Interviewer: The target is antibiotic biosynthesis monooxygenase from Variovorax: MPPSLKSLGSAESALRANHHVIVVKLPIKAGCEDFFLARMAPVVEASQIEPGVLIYQLHRGTEDASEFVTYGLFTDHNAFEQHLNSAHVSNWLAGSSAWLAAPMVVSHYALHDAA

The starting antibody Fv, numbered sequentially along each chain, is: VH: QVQLVQSGAEVKKPGSSVKVSCKASGYTFTSYYIHWVRQAPGQGLEWIGYINPSNGDTEYNQKFKDKATITADESTNTAYMELSSLRSEDTAVYYCARRISFRDYWGQGTLVTVSS VL: DIQMTQSPSTLSASVGDRVTITCSASSSIGVVHWYQQKPGKAPKLLIYTQFEPESGVPARFSGSGSGTEFTLTISSLQPDDFATYYCHQSKNNLWTFGQGTKVEVK

Designer: Every structure and outcome here is a computed prediction, plausible but unconfirmed by measurement.

Interviewer: What is your verdict on heavy-chain S to T at position 101 with light-chain E to Y at position 52: a help, a hindrance, or neither for binding?

Designer: A predicted hindrance. Both original residues hydrogen-bond to target H108, and the glutamate also lies against target V106. The variant has no reliable placement, so the cause is unclear.

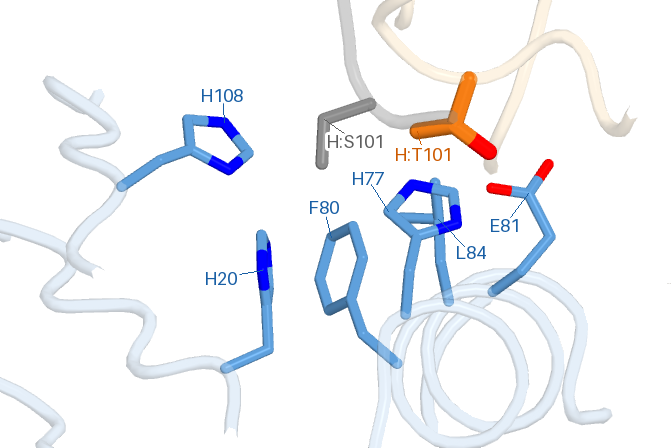
Heavy-chain S to T at position 101 near target H108, with the old side chain gray, the new one orange and target residues blue. The close-ups each come from a single predicted structure, whose polar contacts are dashed; the text follows the consensus of the predictions, so the two can differ.

Interviewer: Would light-chain S to E at position 90 and N to S at position 93 be a gain or a loss?

Designer: A computed loss, with no dependable pose. Both original residues hydrogen-bond to target N85. Glutamate may be too long for that arrangement, or serine too short.

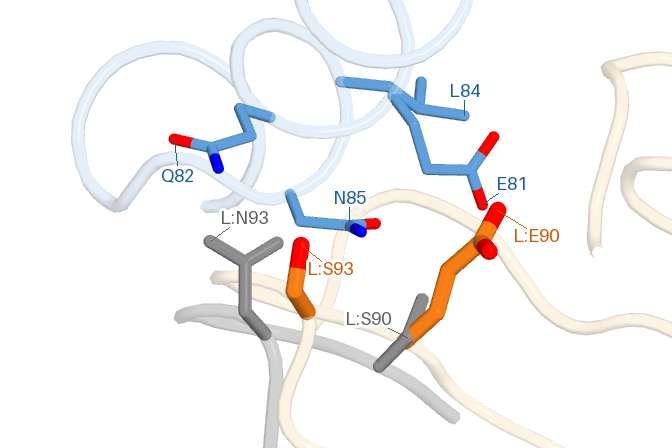
Light-chain S to E at position 90 and N to S at position 93, near target Q82 and N85.

Interviewer: Is binding preserved with heavy-chain Y to R at position 33, plus light-chain G to S at position 30 and V to A at position 31?

Designer: No, predicted binding is reduced and the placement uncertain. The tyrosine rests against target N78 and Q82, and the valine against target L84. Flexible arginine and small alanine may cover those surfaces poorly.

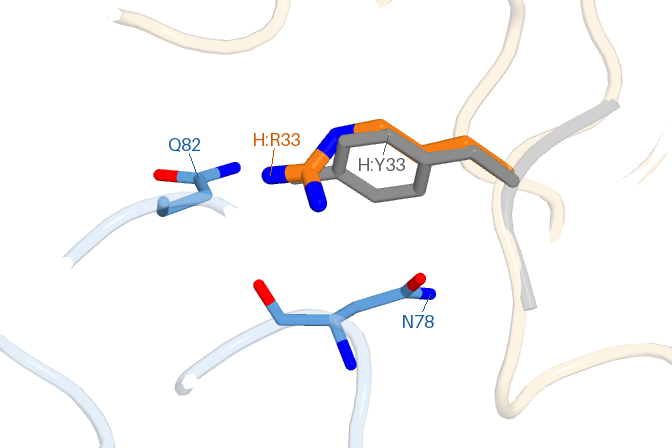
Heavy-chain Y to R at position 33, near target N78 and Q82.

Interviewer: Do heavy-chain I to L at position 100 and F to H at position 102, with light-chain I to D at position 29, help or hinder?

Designer: They hinder in the model, leaving no clear pose. Heavy-chain I100 sits against target H77, while the other two only graze the target. Altered loop shapes are one possible cause.

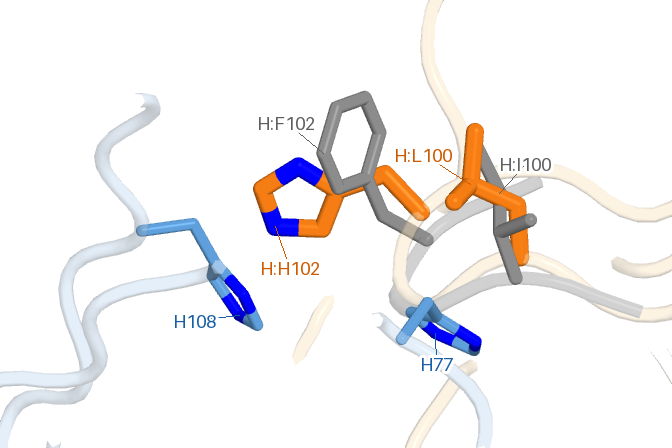
Heavy-chain I to L at position 100 and F to H at position 102, near target H77 and H108.

Interviewer: Gain or loss for heavy-chain Y to R at position 32, with light-chain T to F at position 49 and N to Q at position 93?

Designer: An expected loss. The tyrosine meets target H77, the threonine brushes target L84, and the asparagine hydrogen-bonds to target N85. Their replacements cannot be placed with confidence.

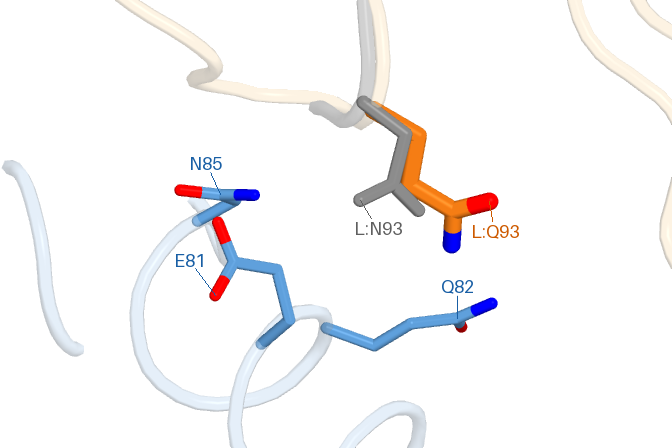
Light-chain N to Q at position 93, near target Q82 and N85.

Interviewer: Does binding hold with heavy-chain Y to H at position 32 and Y to K at position 33, plus light-chain G to N at position 30?

Designer: No, it is predicted to weaken, and the pose is unresolved. Losing the tyrosine rings against target H77, N78 and Q82 may contribute.

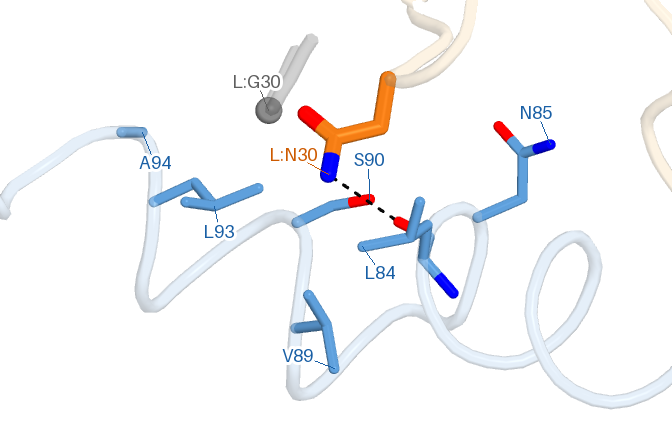
Light-chain G to N at position 30, near target S90, L93 and A94.

Interviewer: Your verdict on heavy-chain Y to F at position 33, R to M at position 99 and F to I at position 102?

Designer: A modelled hindrance, without a settled pose. Methionine cannot keep arginine's salt bridge to target E81, and phenylalanine lacks tyrosine's hydroxyl for bonding to target Q82. The start remains the working design.

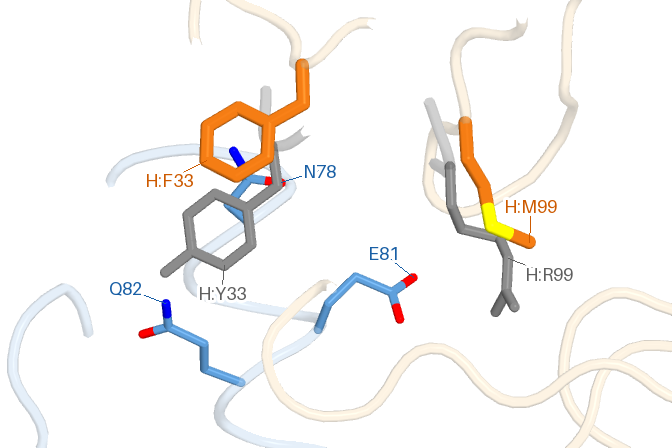
Heavy-chain Y to F at position 33 and R to M at position 99, near target E81 and Q82.

Interviewer: Would heavy-chain S to Y at position 54, with light-chain V to L at position 32 and Q to F at position 50, be a gain or a loss?

Designer: A large predicted gain, and this becomes the working design. Where glutamine makes no lasting contact, light-chain F50 lies against target L93 and forms a backbone hydrogen bond with target M104. The new tyrosine only skims the target and the leucine has no steady contact, so covering that hydrophobic patch is the likeliest explanation, though it is not isolated. Elsewhere, heavy-chain F102 gains contact with target V106, while light-chain E52 leaves target V106 and H108.

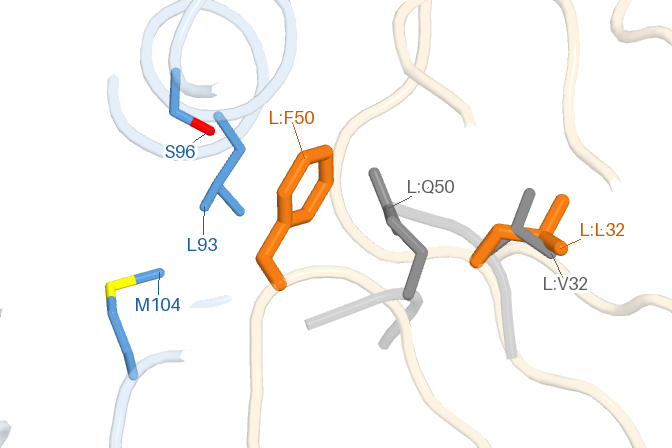
Light-chain Q to F at position 50 and V to L at position 32, with target L93 and M104.

Interviewer: Is binding preserved with heavy-chain I to V at position 100 and light-chain F to M at position 50?

Designer: No, computed binding drops sharply. Methionine keeps the backbone bond to target M104 but loses target L93, and valine meets target H108 instead of H77. Either change in packing could be responsible.

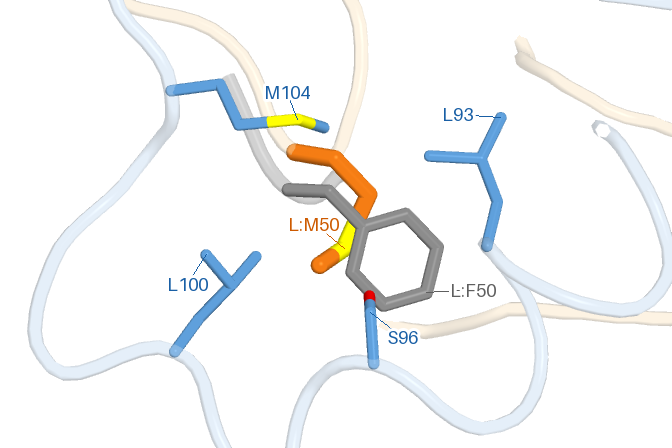
Light-chain F to M at position 50, near target L93 and M104.

Interviewer: Are heavy-chain S to D at position 31 and N to L at position 52 a help or a hindrance?

Designer: A predicted help, and both carry forward. The old residues hydrogen-bond to target N78, the serine also to target N18. Now aspartate rests against target N18 with a backbone hydrogen bond to target H20, while leucine grazes target D76. The pose shifts: light-chain G30 and V31 gain backbone bonds to target N85 as light-chain S90 loses its bond there. The benefit may come from this whole rearrangement.

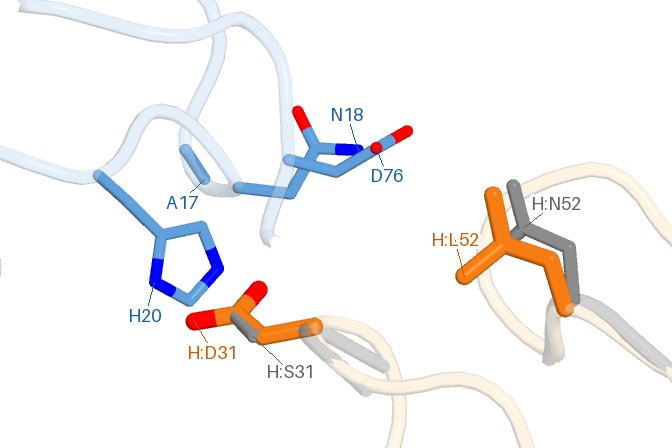
Heavy-chain S to D at position 31 and N to L at position 52, near target N18, H20 and D76.

Interviewer: Gain or loss for heavy-chain D to S at position 31 with light-chain S to Y at position 90?

Designer: A large modelled loss, with no trustworthy placement. The aspartate against target N18 is gone, and tyrosine may be too bulky where light-chain S90 now hydrogen-bonds to target E81 and Q82.

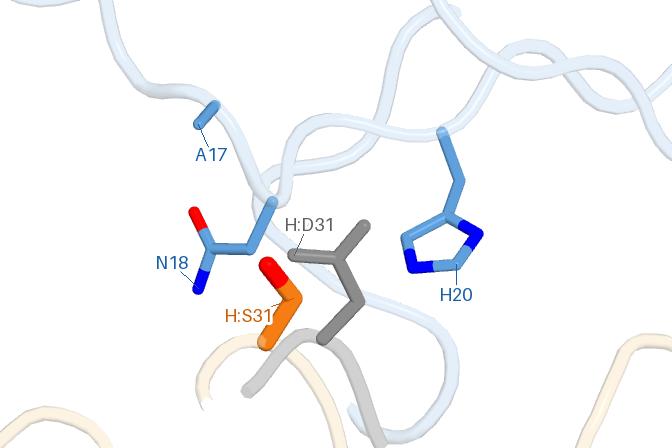
Heavy-chain D to S at position 31, near target N18 and H20.

Interviewer: Does binding hold with light-chain G to N at position 30 and F to V at position 51?

Designer: No, it is expected to fall steeply, and the pose is uncertain. Valine probably cannot span target L84, M104 and V106 as phenylalanine does, and asparagine may disturb glycine's backbone bond to target N85.

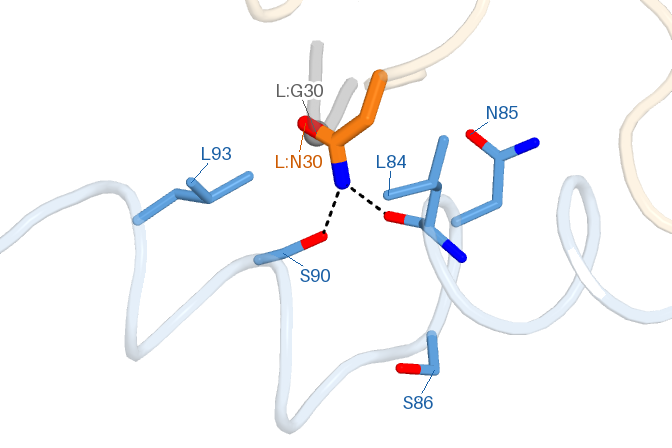
Light-chain G to N at position 30, near target N85 and S90.

Interviewer: Your verdict on heavy-chain D to S at position 31 and Y to K at position 54, with light-chain E to S at position 52?

Designer: A predicted hindrance. Lysine gains a salt bridge to target D76, but the light-chain serine loses glutamate's packing against target P103 and V105. The pose also shifts, giving up contacts with target H20 and N85, which apparently outweighs the new charge pair.

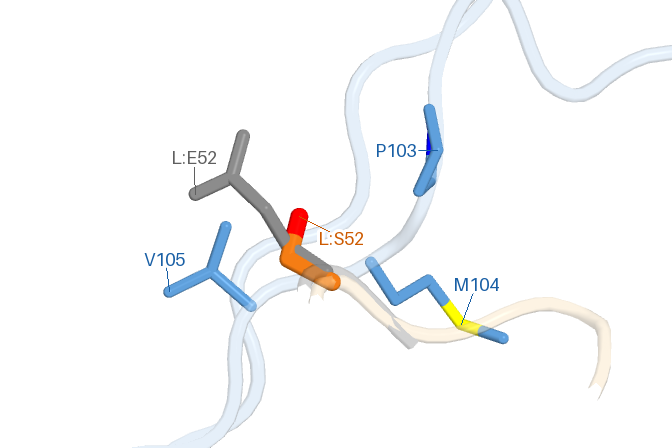
Light-chain E to S at position 52, near target P103, M104 and V105.

Interviewer: Would heavy-chain Y to K at position 32 with light-chain N to V at position 93 be a gain or a loss?

Designer: A large computed loss. Lysine trades the ring's contact with target H20 for a hydrogen bond to target N18, and nonpolar valine drops asparagine's bond to target N78. Light-chain F50 also loses its backbone bond to target M104.

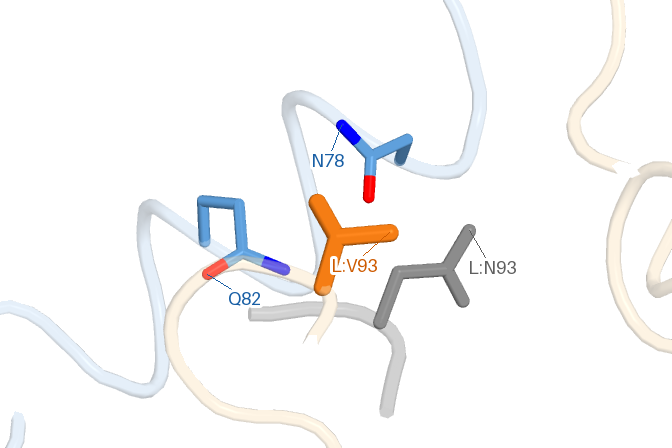
Light-chain N to V at position 93, near target N78 and Q82.

Interviewer: Is binding preserved with heavy-chain Y to L at position 54, plus light-chain V to L at position 31 and K to G at position 91?

Designer: No, predicted binding is much weaker, with no clear pose. The valine fits against target L84 and the lysine against target N85. Leucine may crowd the first site, and glycine leave the second uncovered.

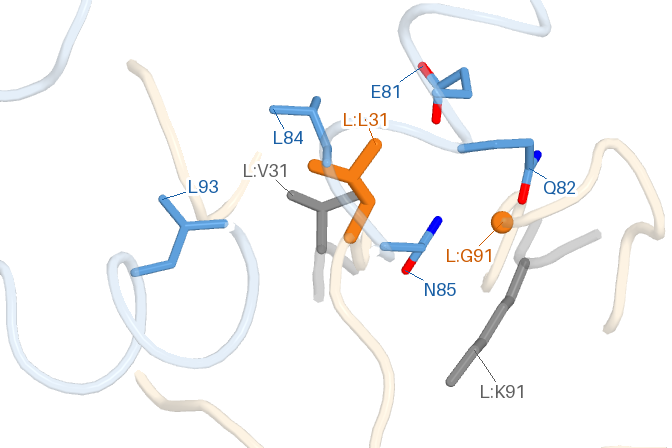
Light-chain V to L at position 31 and K to G at position 91, near target L84 and N85.

Interviewer: Do light-chain G to N at position 30, H to Y at position 33 and F to L at position 50 help or hinder?

Designer: They hinder greatly in the model, and the new contacts are unresolved. The histidine only brushes target E81, so the glycine bonded to target N85 and the ring against target L93 seem likelier to be missed.

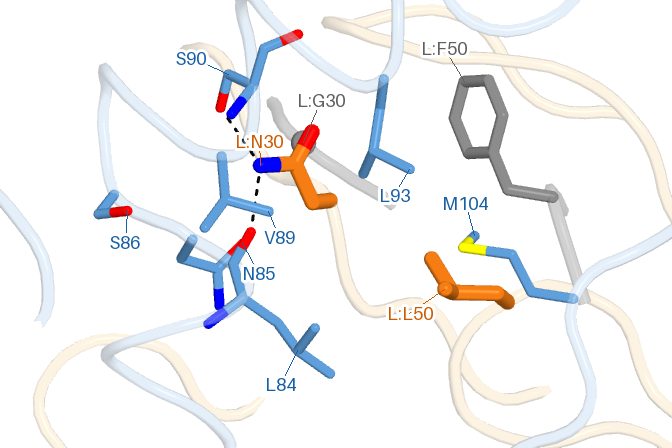
Light-chain G to N at position 30 and F to L at position 50, near target N85, L93 and M104.

Interviewer: Gain or loss for heavy-chain F to I at position 102, with light-chain Y to E at position 48 and E to Q at position 52?

Designer: A predicted gain, giving a new working design. Isoleucine retains the contact with target V106, and glutamine those with target M104 and V105, though not P103. Light-chain position 48, in the framework, gives up its hydrogen bond to target E81, while heavy-chain R99 gains packing against that same residue. These contacts do not clearly explain the improvement.

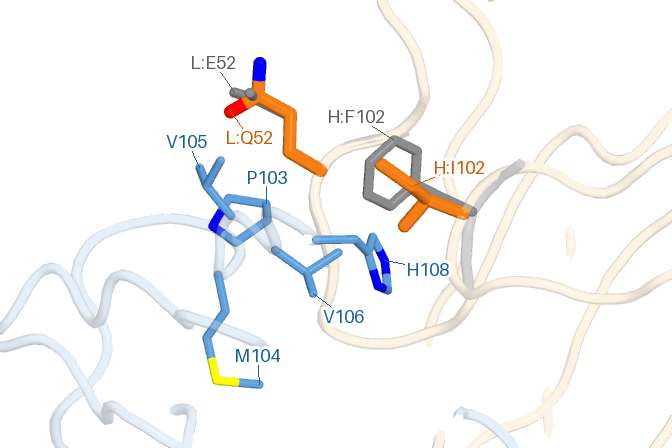
Light-chain E to Q at position 52 and heavy-chain F to I at position 102, near target M104, V105 and V106.

Interviewer: Is binding preserved with light-chain F to L at position 50 and K to D at position 91?

Designer: No, modelled binding is greatly reduced, without a reliable pose. Leucine may cover target L93 less well than a ring, and aspartate replaces lysine's long chain against target N85 with a short one of opposite charge.

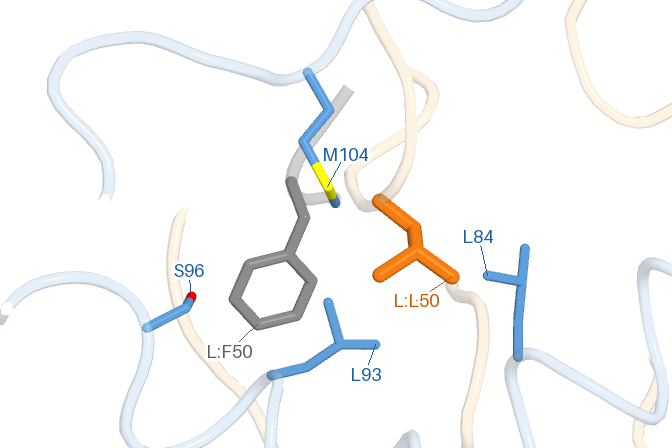
Light-chain F to L at position 50, near target L93 and M104.

Interviewer: Which design comes out best?

Designer: The working design, predicted to bind far better than the start and with a confidently modelled interface. It carries heavy-chain D31, L52, Y54 and I102, and light-chain L32, E48, F50 and Q52: VH: QVQLVQSGAEVKKPGSSVKVSCKASGYTFTDYYIHWVRQAPGQGLEWIGYILPYNGDTEYNQKFKDKATITADESTNTAYMELSSLRSEDTAVYYCARRISIRDYWGQGTLVTVSS VL: DIQMTQSPSTLSASVGDRVTITCSASSSIGVLHWYQQKPGKAPKLLIETFFQPESGVPARFSGSGSGTEFTLTISSLQPDDFATYYCHQSKNNLWTFGQGTKVEVK

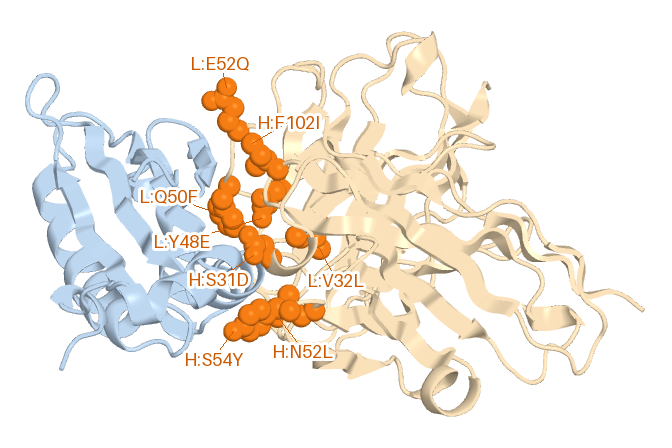
The final complex, with the target pale blue, the binder pale orange and side chains that differ from the start as orange spheres.

Interviewer: What does this target want from a binder?

Designer: Since the mutations come in groups, individual roles are inferred. The predictions favor aromatic rings at light-chain positions 50 and 51 over target L84, L93, M104 and V106, a hydrophobic residue at heavy-chain position 102, and backbone bonds from light-chain positions 50 and 52 to target M104.

Along the target helix from H77 to N85, they favor a positive heavy-chain R99 opposite target E81, packing from heavy-chain Y32, Y33 and I100, compact light-chain G30, V31 and S90, a long light-chain K91 and a polar light-chain N93. Heavy-chain D31 extends the interface to target N18.

They disfavor designs that replace the light-chain rings with aliphatic side chains, swap the contacting tyrosines for charged residues, or enlarge the compact residues beside that helix.